# Designing a minibinder against a Halogeometricum cupin

A lone tyrosine lies among many acidic side chains at this site on a cupin from Halogeometricum. The binder was an 82-residue helical miniprotein. Every structure and outcome below was predicted, and none was measured.

Target sequence: MSHTKANYRDGDEKADGMYFLREELAAEKLGLTVVEADPDWTGMEHDHADEDHEEVYYLVEGAATLHVDDESVDLEPGDAVRVSPDASRKLENGSEESRLVVAGAP

Starting binder: NELLKKFRKAQKRLANAPRRIYRRVVKRAKKAAAQGGEEGRTALLPGTIAANVPRAIAQSRFKREALRNLLRLRRELIEQNQ

Folding the sequences together gives this model.
């Protein structure tokens, strides 16, 4: 088939509020993750130096802060941030529900 | 049946939404209480929690979307058996 459709709400929640779509889409070159961040939700600090892939964080709705190394980036709906593989990142939600999409490649 | 598995997951997720929201309301109240001030002094009162939880449930976009998704999957199951 030339395409595969999946709704992230149909999949497994792999971690609190995080839905990974790579397997359901059978994607070979891209990762795609949806984050449903509850009020005061905080992701873990991490990097992807070992995987050597870049990521883009895109805020769909709500308001959140992305901490990258020693800087903080406030996000509004429509904002996107590219994060290099070796940079440490941590997503922090505020007082409302926020939805983000995180894409990664390779 | 993959569609039935998706439907059962959606049911479980919707059923758990009130408890998840309750835990978040309490967590926020504990954070406010630790910070002090006017809101900190009242944050953990049972009356404050009792008012905040139903409001949070009523206002949750994630809960409404979970319900909408469950109804979509039910419709797809009905159509699959036609």
């Amino acid at each position: 088939m030339s395409h595969t459709k999946a709704n992230y709400r149909d999949g497994d929640e792999k971690a609190d509020g995080m839905y990974f779509l790579r397997e359901e889409l059978a994607a070979e070159k891209l990762g795609l993750t949806v984050v449903e961040a509850d009020p005061d939700w905080t992701g873990m600090e991490h990097d992807h130096a070992d995987e050597d892939h870049e990521e883009v964080y895109y805020l769909v709705e709500g308001a959140a802060t992305l901490h990258v190394d020693d800087e903080s980036v406030d996000l509004e709906p429509g904002d996107a941030v590219r994060v290099s593989p070796d940079a440490s990142r941590k997503l922090e939600n505020g007082s409302e529900e926020s939805r983000l999409v995180v894409a990664g490649a390779p | 049946n993959e569609l039935l598995k998706k439907f059962r997951k959606a049911q479980k997720r919707l059923a758990n939404a009130p408890r998840r929201i309750y835990r978040r309301v309490v967590k926020r109240a504990k954070k406010a209480a630790a910070q002090g001030g006017e809101e900190g002094r009242t944050a953990l009162l049972p009356g404050t929690i009792a008012a905040n939880v139903p409001r949070a449930i009523a206002q949750s976009r994630f809960k409404r979307e979970a319900l909408r998704n469950l109804l979509r999957l039910r419709r797809e199951l009905i159509e699959q058996n036609q």

The binder's first helix lay near that tyrosine, the target's Tyr19, and its fourth helix near the target's Glu97 and Arg99. All mutations were in the binder, each made on the best design so far and compared with it.

## Mutant 1

Threonine in place of Arg61, serine in place of Glu65 and lysine in place of Leu73 gave a large predicted loss. No reliable complex emerged. Arg61 had formed a salt bridge with the target's Glu61, and Glu65 with its Arg9 and Arg99; short neutral side chains cannot make such pairs.

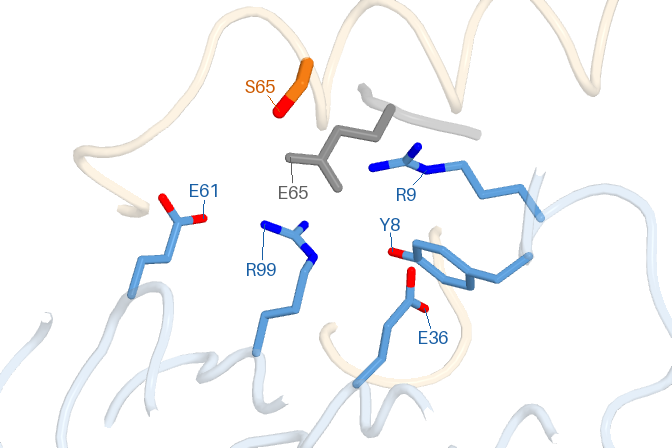
Serine in place of Glu65, overlaid on the earlier pose near the target's Arg9 and Arg99, with the old side chain gray, the new orange and the target blue. Only one of the repeated predictions is pictured each time, with dashes for its possible hydrogen bonds; some don't hold up in repeat predictions, and the text doesn't count them.

## Mutant 2

With lysine in place of Arg28, leucine in place of Phe62 and aspartate in place of Asn69, predicted binding was far weaker. Placement became uncertain. The original residues had met the target at Asp40, at Glu36, Ala37 and Glu97, and at Arg9 and Asp10, respectively.

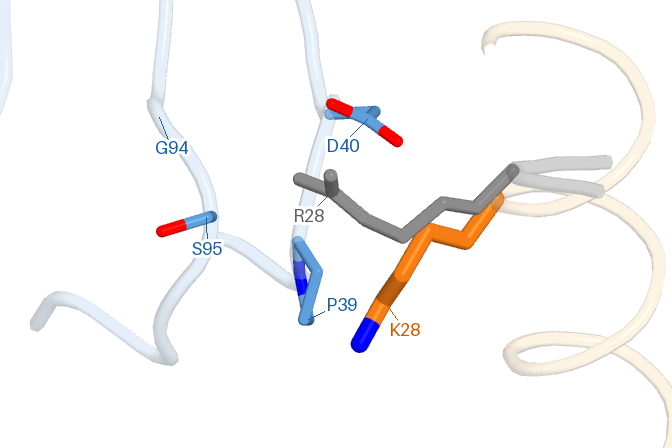
Lysine in place of Arg28, overlaid on the earlier pose near the target's Asp40 and Ser95.

## Mutant 3

Leucine in place of both Phe62 and Arg72 brought a large predicted loss, with no dependable pose. Leucine lacks the phenyl ring's broad, flat face and cannot reproduce Arg72's salt bridge with the target's Asp10.

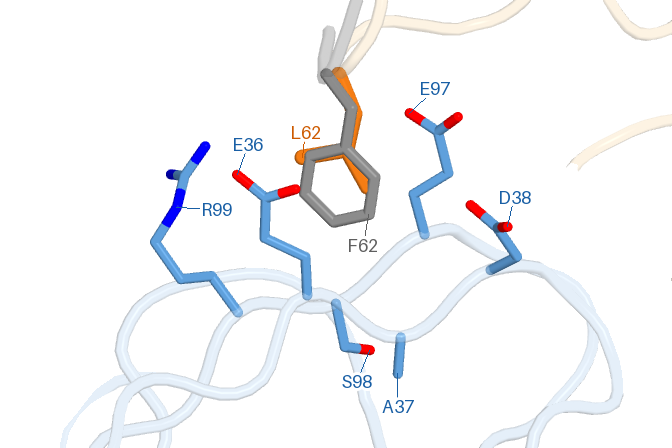
Leucine in place of Phe62, by the target's Glu36, Ala37 and Glu97.

## Mutant 4

Glutamine in place of Arg13, asparagine in place of Arg20 and aspartate in place of Arg24 made predicted binding much weaker. The binder found no settled position. These arginines had paired with the target's Glu13, Asp16, Glu36 and Asp38, so stripping their charge probably suited this acidic surface poorly.

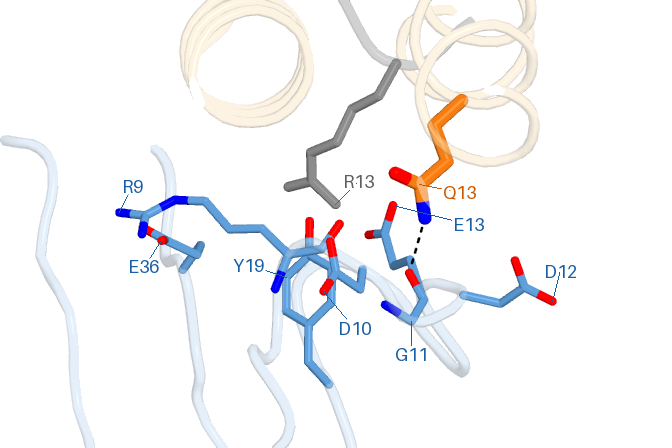
Glutamine in place of Arg13, by the target's Tyr19 and Glu36.

## Mutant 5

Lysine in place of Arg13 and arginine in place of Lys27 produced a large predicted loss. Arg13 had bonded to the target's Tyr19 and Glu36, while Lys27 only grazed its Asp40. Charge was preserved, and without a trustworthy pose the cause stayed unclear.

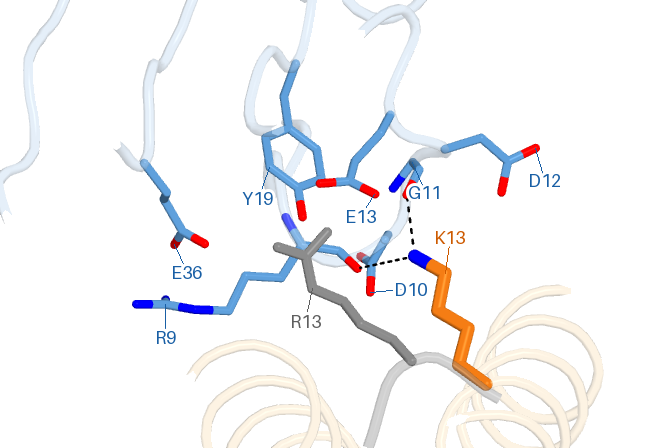
Lysine in place of Arg13, by the target's Tyr19 and Glu36.

## Mutant 6

For lysine in place of Arg24 and alanine in place of Arg61, predicted binding was far weaker. The complex was not reliably modelled. Lysine could in principle still pair with the target's Asp16 or Asp38, whereas alanine has no polar side chain to offer its Glu61 and Glu97.

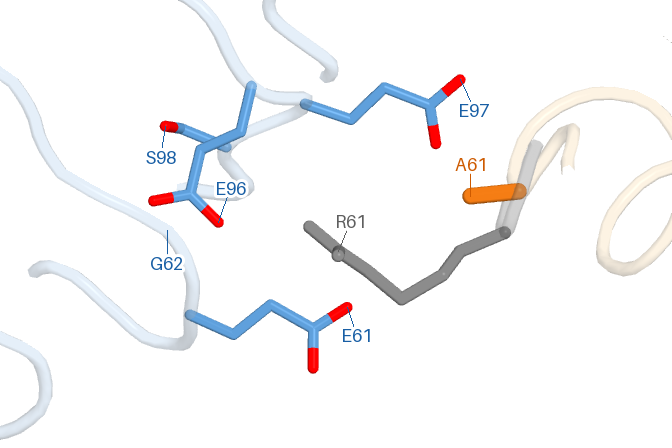
Alanine in place of Arg61, overlaid on the earlier pose near the target's Glu61 and Glu97.

## Mutant 7

Lysine in place of Phe62 and tyrosine in place of Asn69 gave a predicted loss. Lys62 kept the backbone hydrogen bond to the target's Glu97 and paired with Asp38, but no longer lay against Ala37 or Glu97. Tyr69 added contact with the target's Asn7. The new contacts apparently did not repay the lost packing.

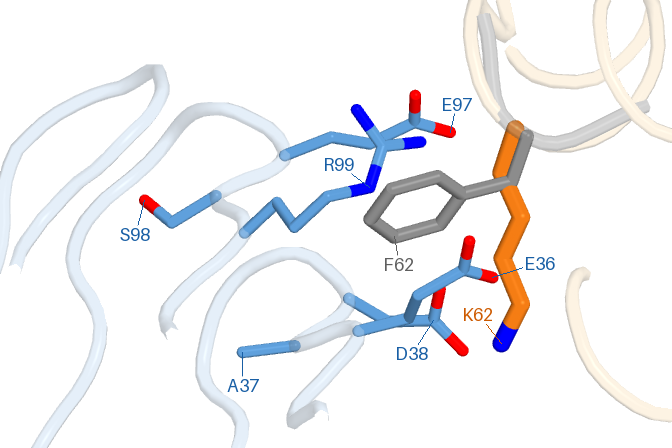
Lysine in place of Phe62, by the target's Glu36, Asp38 and Glu97.

## Mutant 8

Glutamate in place of Lys6 and glutamine in place of Arg28 led to a large predicted loss and an unresolved pose. The first put negative charge beside the target's Asp10, a likely repulsion; the second removed the charge that had paired with its Asp40.

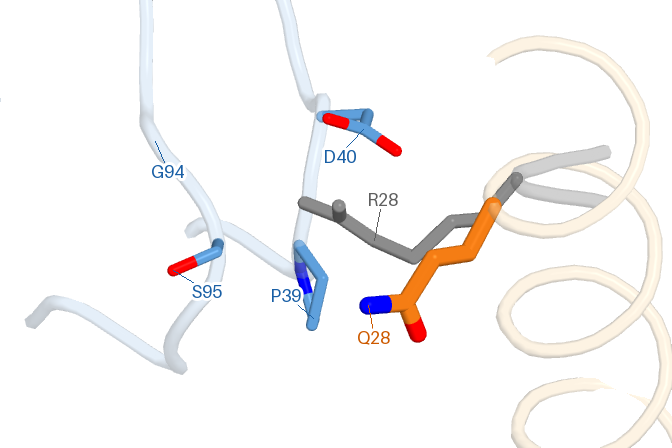
Glutamine in place of Arg28, overlaid on the earlier pose near the target's Asp40 and Ser95.

## Mutant 9

With tyrosine in place of Phe62 and tryptophan in place of Glu65, predicted binding was much weaker. No convincing arrangement was found. Tryptophan put a bulky neutral ring where a carboxylate had bridged the target's Arg9 and Arg99, and tyrosine's hydroxyl may also have fitted badly.

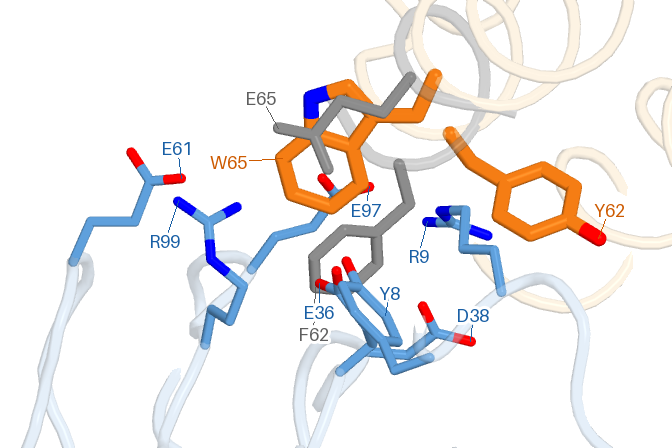
Tryptophan in place of Glu65 and tyrosine in place of Phe62, by the target's Arg9, Glu36, Glu97 and Arg99.

## Mutant 10

Glutamine in place of Arg28, glutamate in place of Arg61 and serine in place of Glu65 caused a large predicted loss. Docking was uncertain. Every replaced residue had made a salt bridge, and the new glutamate probably repelled the target's Glu61 and Glu97.

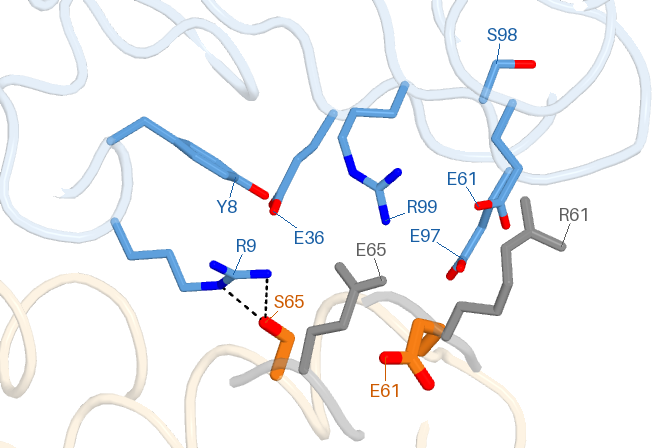
Glutamate in place of Arg61 and serine in place of Glu65, by the target's Arg9, Glu61, Glu97 and Arg99.

## Mutant 11

Isoleucine in place of Pro18 and valine in place of Arg24 made predicted binding stronger, and both were carried forward. Val24 traded salt bridges with the target's Asp16 and Asp38 for nonpolar contact with Pro39, while the binder's Arg19 took up Asp16. Residue 18 had no lasting target contact either way, though removing a proline may have steadied the helix.

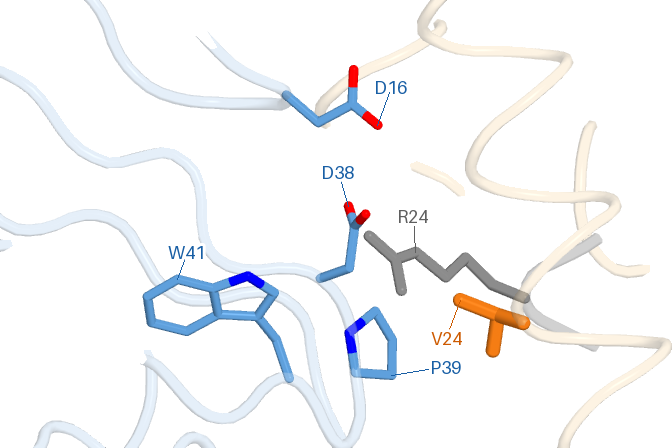
Valine in place of Arg24, by the target's Asp16, Asp38 and Pro39.

## Mutant 12

Arginine in place of Asn16 and leucine in place of Phe62 gave a large predicted loss. Arg16 formed a salt bridge with the target's Glu13, replacing hydrogen bonds to Glu13 and Asp16. Leu62 lost touch with the target's Ala37, and the binder's Arg19 and Arg20 shed contacts too. Leucine at 62 had again accompanied a loss, though never alone.

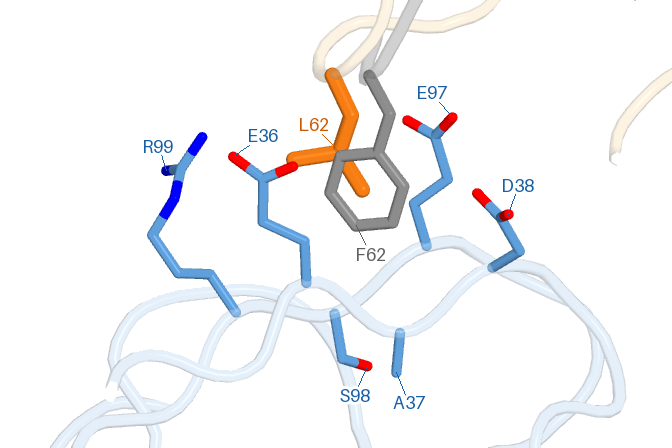
Leucine in place of Phe62, by the target's Glu36, Ala37 and Glu97.

## Mutant 13

Valine in place of Ala17 and asparagine in place of Arg61 yielded a predicted gain, and both were kept. Asn61 retained a backbone hydrogen bond to the target's Glu97 but gave up the salt bridge with its Glu61. Residue 17 stayed off the interface. The contacts did not explain the gain.

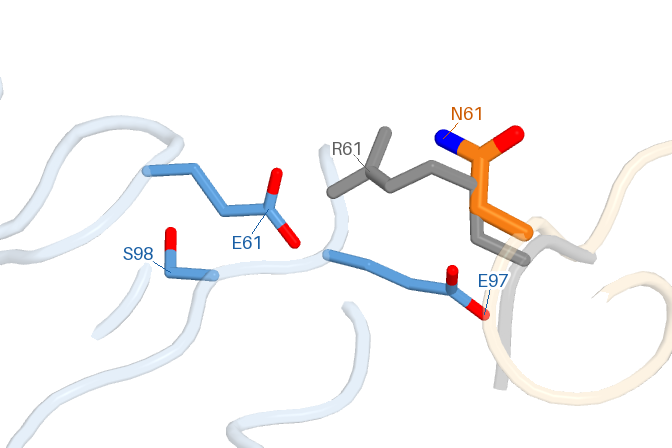
Asparagine in place of Arg61, by the target's Glu61 and Glu97.

## Mutant 14

With leucine in place of Arg13, lysine in place of Arg23 and histidine in place of Lys63, predicted binding was stronger. This became the best design so far. Leu13 rested against the target's Arg9 and Tyr19, giving up bonds to Tyr19 and Glu36 but perhaps relieving repulsion from Arg9. Lys23 preserved a salt bridge with the target's Asp16, and residue 63 made no persistent contact.

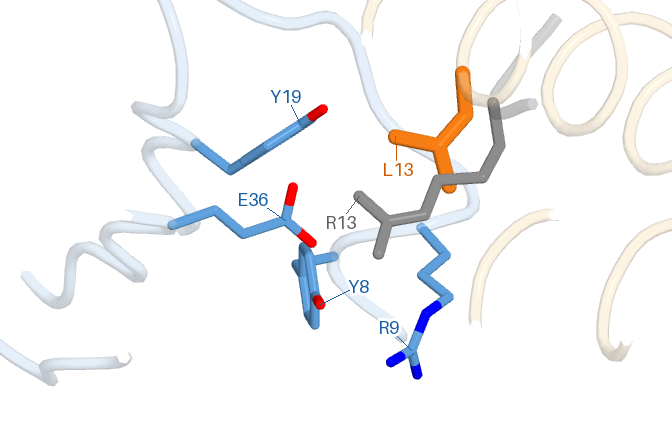
Leucine in place of Arg13, by the target's Arg9, Tyr19 and Glu36.

## Mutant 15

Leucine in place of Lys9 and isoleucine in place of Arg20 brought a large predicted loss, leaving no credible pose. Lys9 had paired with the target's Asp12, and Arg20 with its Glu13, Glu36 and Asp38. Hydrocarbon side chains would leave those acids without their partners.

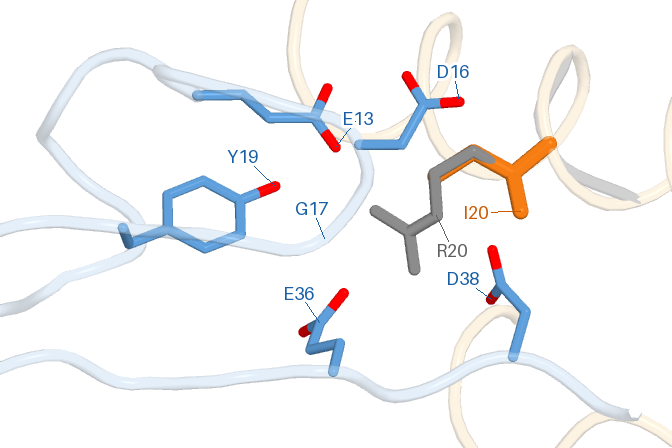
Isoleucine in place of Arg20, overlaid on the earlier pose near the target's Glu13, Glu36 and Asp38.

## Mutant 16

Arginine in place of Leu13, tyrosine in place of Asn16 and glutamine in place of Ser60 left predicted binding far weaker. The binder's position was uncertain. Asn16 and Ser60 had hydrogen-bonded to the target's Glu13 and Glu97, and larger replacements may not have fitted.

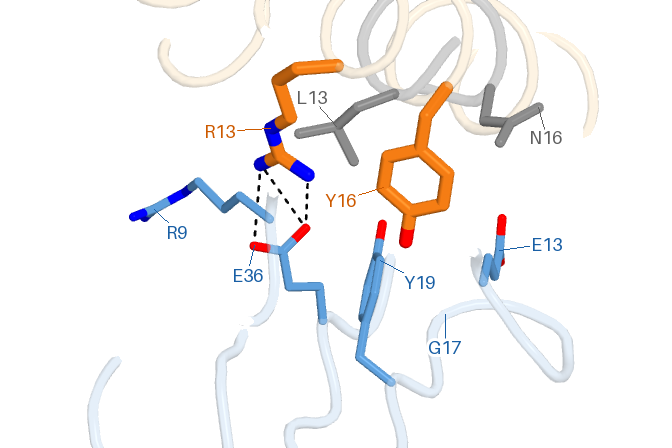
Tyrosine in place of Asn16 and arginine in place of Leu13, by the target's Arg9, Glu13 and Tyr19.

## Mutant 17

Arginine in place of Leu13 and aspartate in place of Asn69 left predicted binding about the same, and neither was kept. Arg13 regained its bonds to the target's Tyr19 and Glu36, along with the nearby like charge of Arg9. Asp69 only brushed the target's Arg9. Unless the two mutations offset each other, leucine had little advantage over arginine.

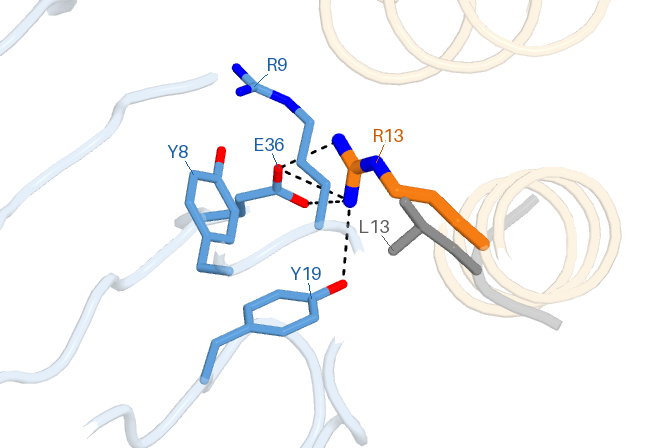
Arginine in place of Leu13, by the target's Arg9, Tyr19 and Glu36.

## Mutant 18

Isoleucine in place of Leu13, glutamine in place of Glu65 and valine in place of Asn69 gave a large predicted loss. Ile13 no longer reached the target's Tyr19, and Val69 scarcely met its Arg9. Gln65 reduced the salt bridges with the target's Arg9 and Arg99 to hydrogen bonds, suggesting that charge mattered there.

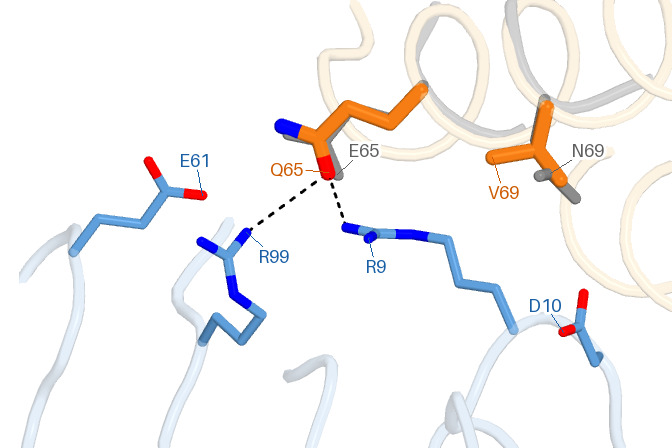
Glutamine in place of Glu65 and valine in place of Asn69, by the target's Arg9, Asp10 and Arg99.

## What the target wants

Mutant 14 was the best design overall, combining the mutations of mutants 11, 13 and 14. Its predicted binding was far stronger than the starting binder's, and its interface was modelled with confidence.

Final binder: NELLKKFRKAQKLLANVIRRIYKVVVKRAKKAAAQGGEEGRTALLPGTIAANVPRAIAQSNFHREALRNLLRLRRELIEQNQ

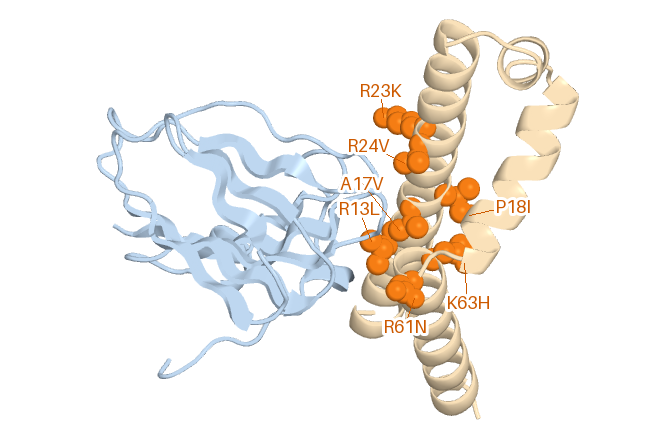
The final complex, with the target pale blue, the binder pale orange and the side chains that differ from the start as orange spheres.

Mutations always came in groups, so single-position preferences remained inferences. Along the binder's first helix, the predictions favored positive side chains facing the target's acids: Lys9 at Asp12, Arg20 among Glu13, Glu36 and Asp38, Lys23 at Asp16, and Arg28 at Asp40. They also favored the compact, polar Asn16 at the target's Glu13 and nonpolar Val24 at its Pro39. Leucine or arginine at binder position 13 could cover the target's Tyr19.

In and beside the fourth helix, the predictions favored Ser60 and Asn61 hydrogen-bonding to the target's Glu97, the ring of Phe62 against its Glu36, Ala37 and Glu97, and negative Glu65 between its Arg9 and Arg99. They argued against replacing Phe62 or Glu65, removing the charge of Arg20, enlarging Asn16, or placing acids at binder positions 6, 24 or 61, next to the target's own.